The target is a fimbrial subunit from Salmonella enterica, a building block of the hair-like fibres on the bacterial surface. The site consists of beta strands bearing many hydrophobic side chains, with acidic loop residues alongside. Nothing here has been measured in a lab: both the structures and the effects of substitutions are computed.

Target sequence: MTLQDEFASLFTAAGQTAGDKDFTIELENCDANVYSSVQARFEGTLDGTDATILKNEDDAENIGVQILDKSSTPMTFNDLQAWSAAVALTEGVTELSMPFTARYISTAVPVKSGTVDATATFYLQYN

Starting nanobody: EVQLVESGGGLVQAGGSLRLSCAASGSTFSDYSTRWYRQAPGKQRELVASINSKGKLTYVDSVKGRFTISRDNAENTLYLQMNSLKPEDTAVYYCWDSDGSIVTLLYWGQGTQVTVSS

Numbering runs sequentially along each chain, rather than by an antibody scheme. At the start, the binder's CDR3 pairs its backbone with target A118 and A120, while CDR1 meets target D117 and CDR2 meets target D58 and D59.

## Step 1: N52L+L105I+L106F

Binder N52 in CDR2 hydrogen-bonds to target D58. In CDR3, L105 rests on target F23 and I25, and L106 on target T119 and A120.

Together the substitutions are predicted to improve binding, and all are kept. L52 lies against target D58 without the hydrogen bond, I105 touches target F23 and F122, and F106 adds a backbone hydrogen bond to target T121. Binder R35 and Y37 also engage target E57. The added polar contacts may help, but no single substitution can be credited.

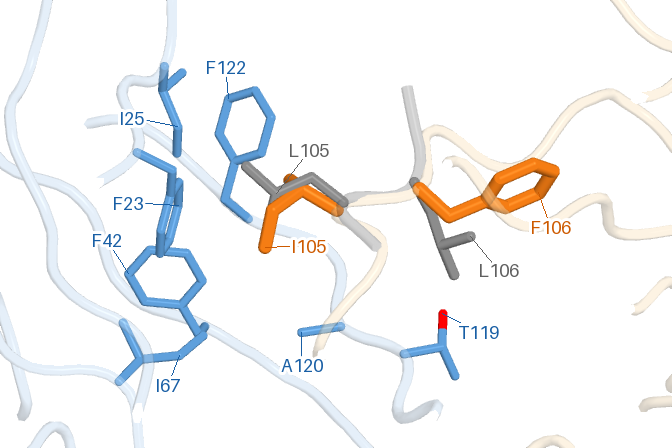
L105I and L106F near target F23, I25, T119, A120 and F122, with old side chains gray, new ones orange and target residues blue. Here and below, any dashes link polar atoms that lie close in one sampled model; the text counts only contacts that most of the models share.

## Step 2: W96N+S101N

In CDR3, W96 leans on and hydrogen-bonds to target T119, while S101 only grazes target M1, V116 and D117.

The modelled interface improves, so both carry forward. N96 keeps the hydrogen bond, and N101 remains peripheral. Binder R35 and Y37 now also hydrogen-bond to target T119, perhaps because removing the bulky indole gives them room.

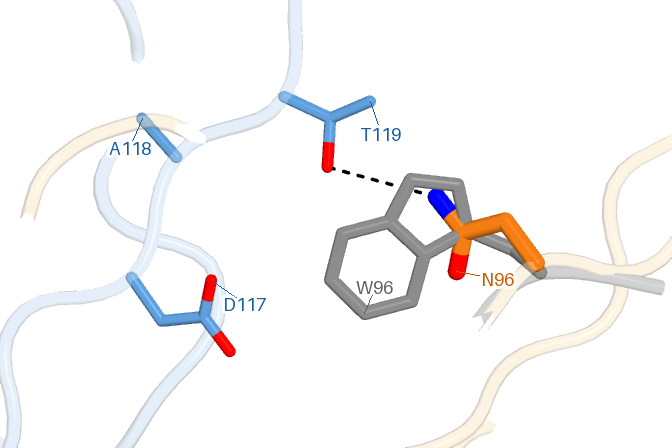
W96N beside target D117, A118 and T119.

## Step 3: S53Y+N101S+V103D

Binder S53 in CDR2 hydrogen-bonds to target D58 and T115. In CDR3, N101 makes little contact, whereas V103 nestles among target F23, I67, A118 and T119.

This variant badly underperforms in silico and is dropped. It has no reliably predicted pose, so its contacts are unknown. Burying a carboxylate among hydrophobic side chains is a likely cost, though tyrosine could also disrupt the serine's hydrogen bonds.

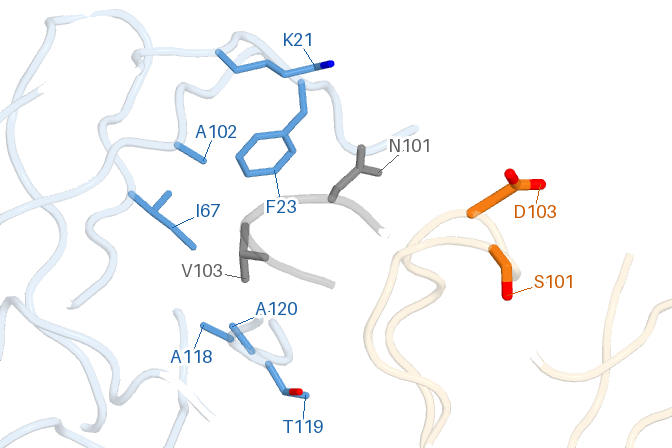
V103D and N101S laid onto the earlier design's pose, near target K21, F23, I67 and A118.

## Step 4: R35Y+N96T

Binder R35 in CDR1 forms salt bridges with target E57 and D117. Both it and binder N96 hydrogen-bond to target T119.

The modelled interaction gets much weaker, and neither substitution stays. Y35 hydrogen-bonds to target D117 and touches target T119, T96 has no stable partner, and binder Y37 loses target E57. Removing a positive charge from between two carboxylates probably hurts, although the threonine may share the blame.

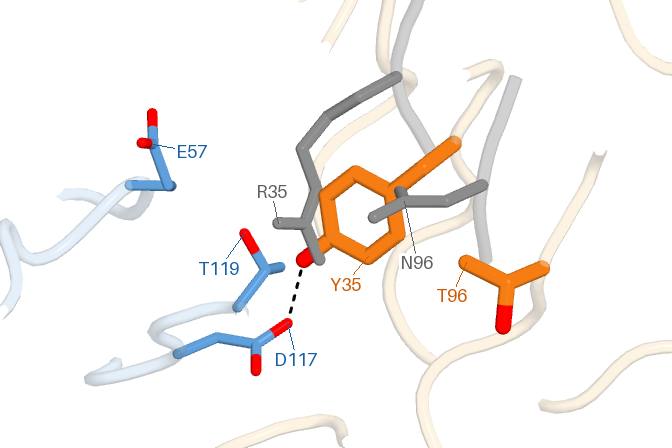
R35Y and N96T with target E57, D117 and T119.

## Step 5: S33G+F106W

Binder S33 in CDR1 hydrogen-bonds to target D117, and F106 uses its backbone to bond with target A120 and T121.

The pair outperforms the step 2 design in silico, giving a new best design so far. G33 hardly reaches target D117, and W106 keeps the same backbone bonds. Binder R35 trades its bond to target T119 for a salt bridge with target D58 and a bond to the backbone of target E57. Glycine may let the arginine settle against the acidic loop; the contacts show no clear role for the tryptophan ring.

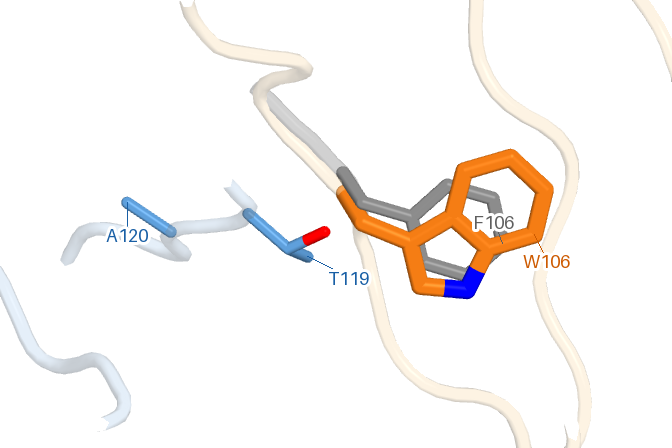
F106W next to target T119 and A120.

## Step 6: G33Y+L52M

Binder G33 just brushes target D117, and L52 lies against target D58.

The modelled interface deteriorates sharply, so the step 5 design stands. Y33 contacts target E57, D58 and D117, and M52 touches target D58 and D59. However, binder R35 loses both interactions gained in step 5, and binder N96 loses its bond to target T119. The ring plausibly crowds a polar network worth more than the added packing.

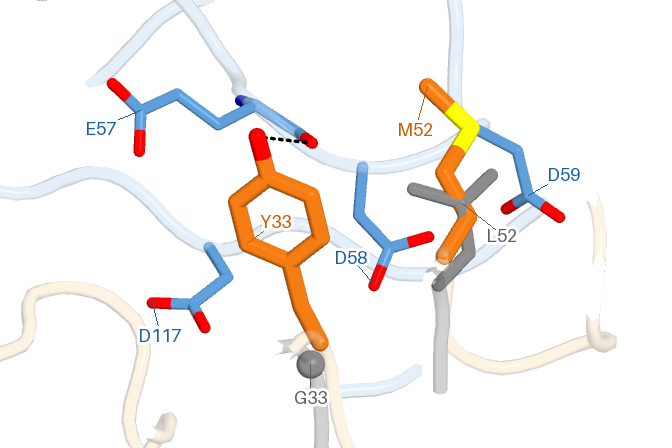
L52M and G33Y among target E57, D58, D59 and D117.

## Step 7: I105L+W106L

These substitutions restore the starting leucines. Binder I105 touches target F23 and F122, while the W106 backbone bonds to target A120 and T121.

Predicted binding is essentially unchanged, and the variant is not adopted. L105 adds target I25, and L106 rests on target T119 and A120 with its backbone still paired to the latter. Both positions seem tolerant, which hints that the gains in steps 1 and 5 owe more to N52L and S33G.

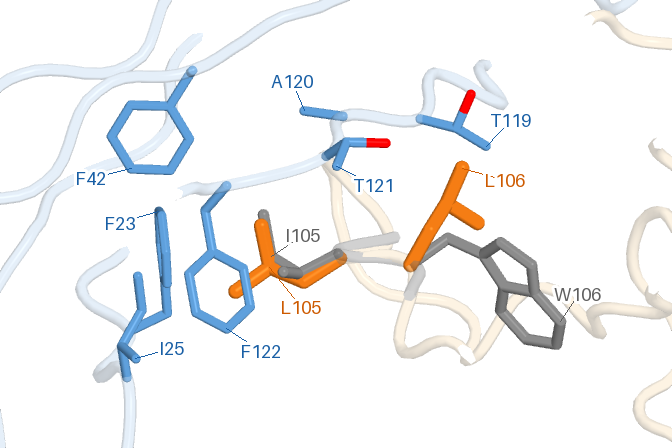
I105L and W106L near target F23, I25, T119, A120 and F122.

## Step 8: G33R+L52N+I102K

Binder G33 sits close to target D117, and L52 touches target D58. In CDR3, I102 fills a pocket formed by target M1, V65, A102 and Y104.

The combination is predicted to impair binding severely and is discarded. No dependable pose emerges. Lysine would have to shed water to enter that largely nonpolar pocket, a plausible penalty, and arginine at binder position 33 may add crowding.

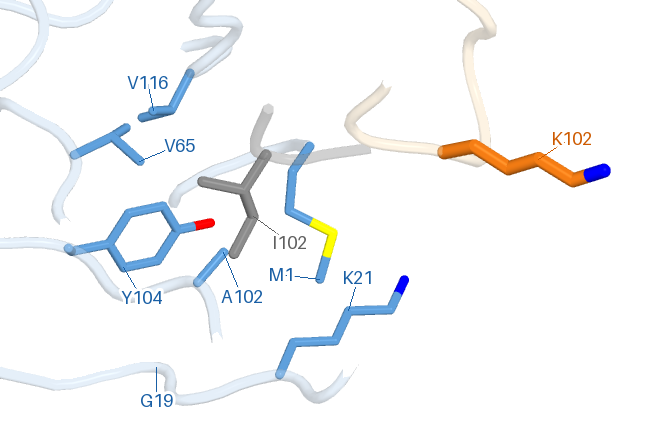
I102K laid onto the earlier design's pose, amid target M1, V65, A102 and Y104.

## Step 9: R35L+G100I

Binder R35 engages target E57, D58 and D117, and G100 in CDR3 makes a backbone-to-backbone hydrogen bond with target M1.

A far weaker modelled interaction rules this pair out, and the binder cannot be placed with confidence. Leucine cannot form salt bridges, which echoes step 4. Isoleucine could also block a loop conformation that glycine's flexibility allows.

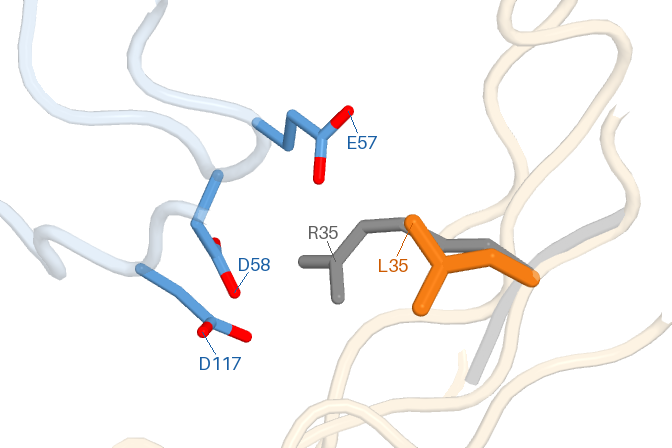
R35L laid onto the earlier design's pose, facing target E57, D58 and D117.

## Step 10: G100L+I105G

Binder G100 bonds to the backbone of target M1, and I105 sits against the rings of target F23 and F122.

In silico, the variant underperforms by a wide margin and is set aside, its pose uncertain. Glycine at 105 removes a hydrophobic side chain and is a poor strand former, while leucine at 100 may strain the loop. Either could account for the result.

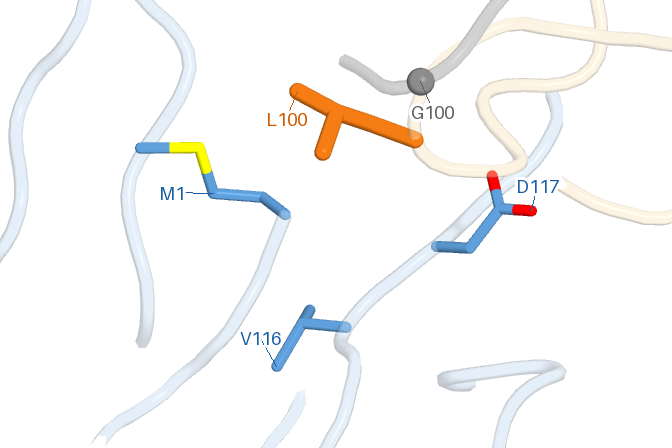
G100L laid onto the earlier design's pose, by target M1, V116 and D117.

## Step 11: S50L+I102K

Binder S50 in CDR2 has only a glancing contact with target E57. I102 occupies the pocket around target V65 and Y104.

The modelled interface deteriorates greatly, leaving no trustworthy pose, and neither substitution is kept. Both variants containing I102K fare this way, which strengthens the case against charge in the pocket, though the lysine is never tested alone.

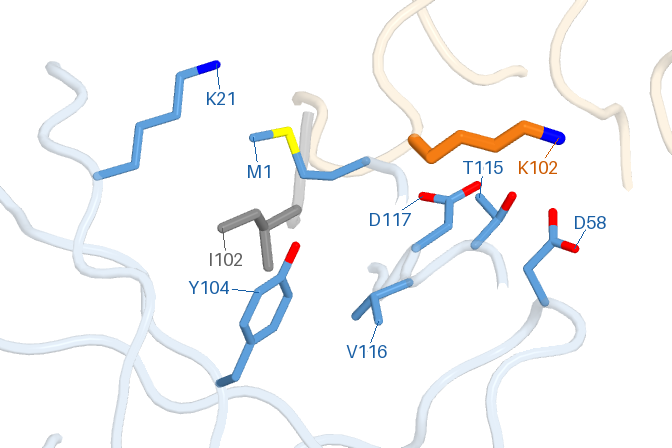
I102K laid onto the earlier design's pose, near target M1, K21, Y104 and V116.

## Step 12: I102L+I105L

Binder I102 contacts target M1, V65, A102 and Y104, and I105 contacts target F23 and F122.

The modelled interaction holds about level, so the isoleucines stay. Both leucines retain those partners, with L102 adding target R103 and V116, and L105 adding target I25 and F42. Aliphatic side chains of this size appear interchangeable here, and touching more residues brings no evident benefit.

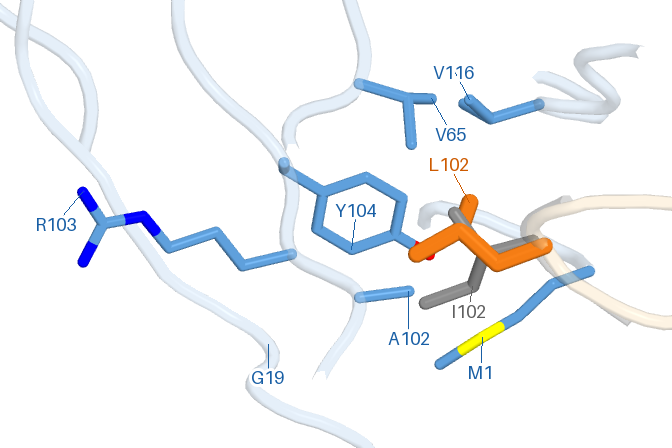
I102L surrounded by target M1, V65, A102, R103, Y104 and V116.

## Step 13: L52I+S98R

Binder L52 rests on target D58, and S98 in CDR3 hydrogen-bonds to target D117.

This pair is predicted to impair binding and is left behind. R98 forms a salt bridge with target D117, and I52 still touches target D58. Yet binder S53 loses its backbone bond to target D58, K54 its salt bridge with target D59, and N96 its bond to target T119. The new charge pair apparently fails to repay the disturbance around it.

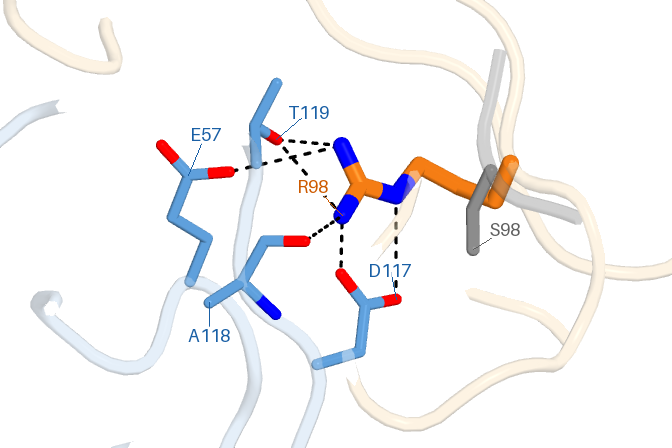
S98R with target E57, D117, A118 and T119.

## Step 14: L52I+I102F+V103T

Binder L52 touches target D58, I102 fills the pocket at target V65, and V103 lies against target F23 and I67.

The modelled interaction becomes far weaker, with no credible pose, and the variant is rejected. Phenylalanine may be too large for the pocket, and threonine would put a hydroxyl in nonpolar surroundings. L52I, shared with step 13, may also contribute.

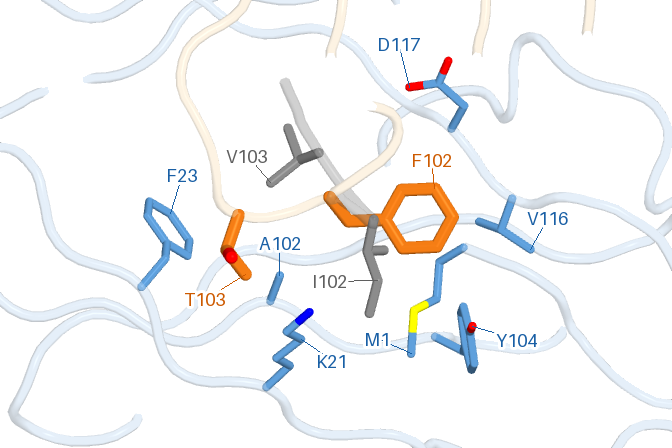
I102F and V103T laid onto the earlier design's pose, near target M1, F23, A102 and Y104.

## Step 15: G33R+D99S+T104S

Binder G33 skims target D117. In CDR3, D99 has no lasting target contact, and T104 pairs its backbone with target A118 and A120.

The variant heavily underperforms the best design so far in silico and is not retained. The contacts hardly explain why: R33 only grazes target D58 and D117, S99 stays unengaged, and S104 keeps the backbone bonds, though binder V103 loses target I67. Bulk at 33 or serine's weaker strand preference at 104 might be responsible.

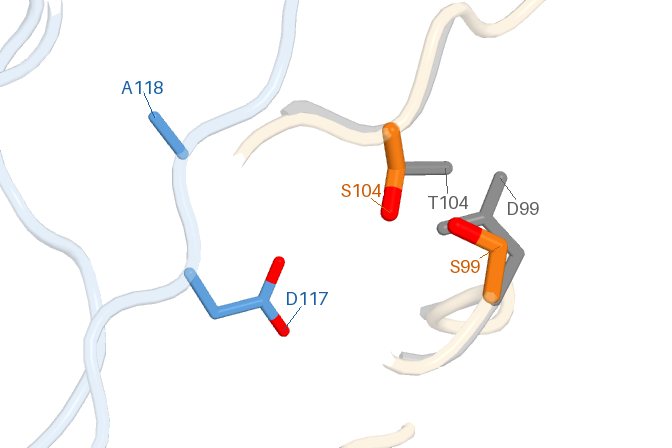
T104S and D99S with target D117 and A118.

## What this target wants

The best design overall comes from step 5. It carries S33G+N52L+W96N+S101N+L105I+L106W and is predicted to bind far better than the starting nanobody.

Final sequence: EVQLVESGGGLVQAGGSLRLSCAASGSTFSDYGTRWYRQAPGKQRELVASILSKGKLTYVDSVKGRFTISRDNAENTLYLQMNSLKPEDTAVYYCNDSDGNIVTIWYWGQGTQVTVSS

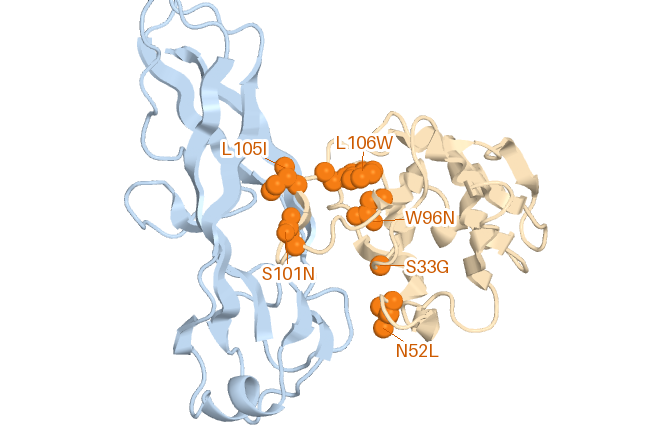
The whole final complex, with the target pale blue, the binder pale orange and side chains that differ from the start as orange spheres.

The predictions favor a CDR3 that lies like an extra strand, with binder positions 102, 104 and 106 pairing with the backbone of target A118 and A120. Its hydrophobic anchors are isoleucine or leucine at 102 and 105, and valine at 103. Binder position 106 accepts leucine or an aromatic ring, while G100 and T104 are best retained.

At the acidic loops, the predictions favor binder R35 reaching target E57, D58 and D117, with a very small neighbour at 33. Binder Y37, S53, K54, N96 and S98 supply the surrounding polar contacts, and L52 rests on target D58.

Since every step combines substitutions, the warnings are inferences. The modelled results argue against charge or an aromatic ring at binder position 102, polarity at 103, bulk at 33 or 100, glycine at 105, and new contacts that cost the existing polar network.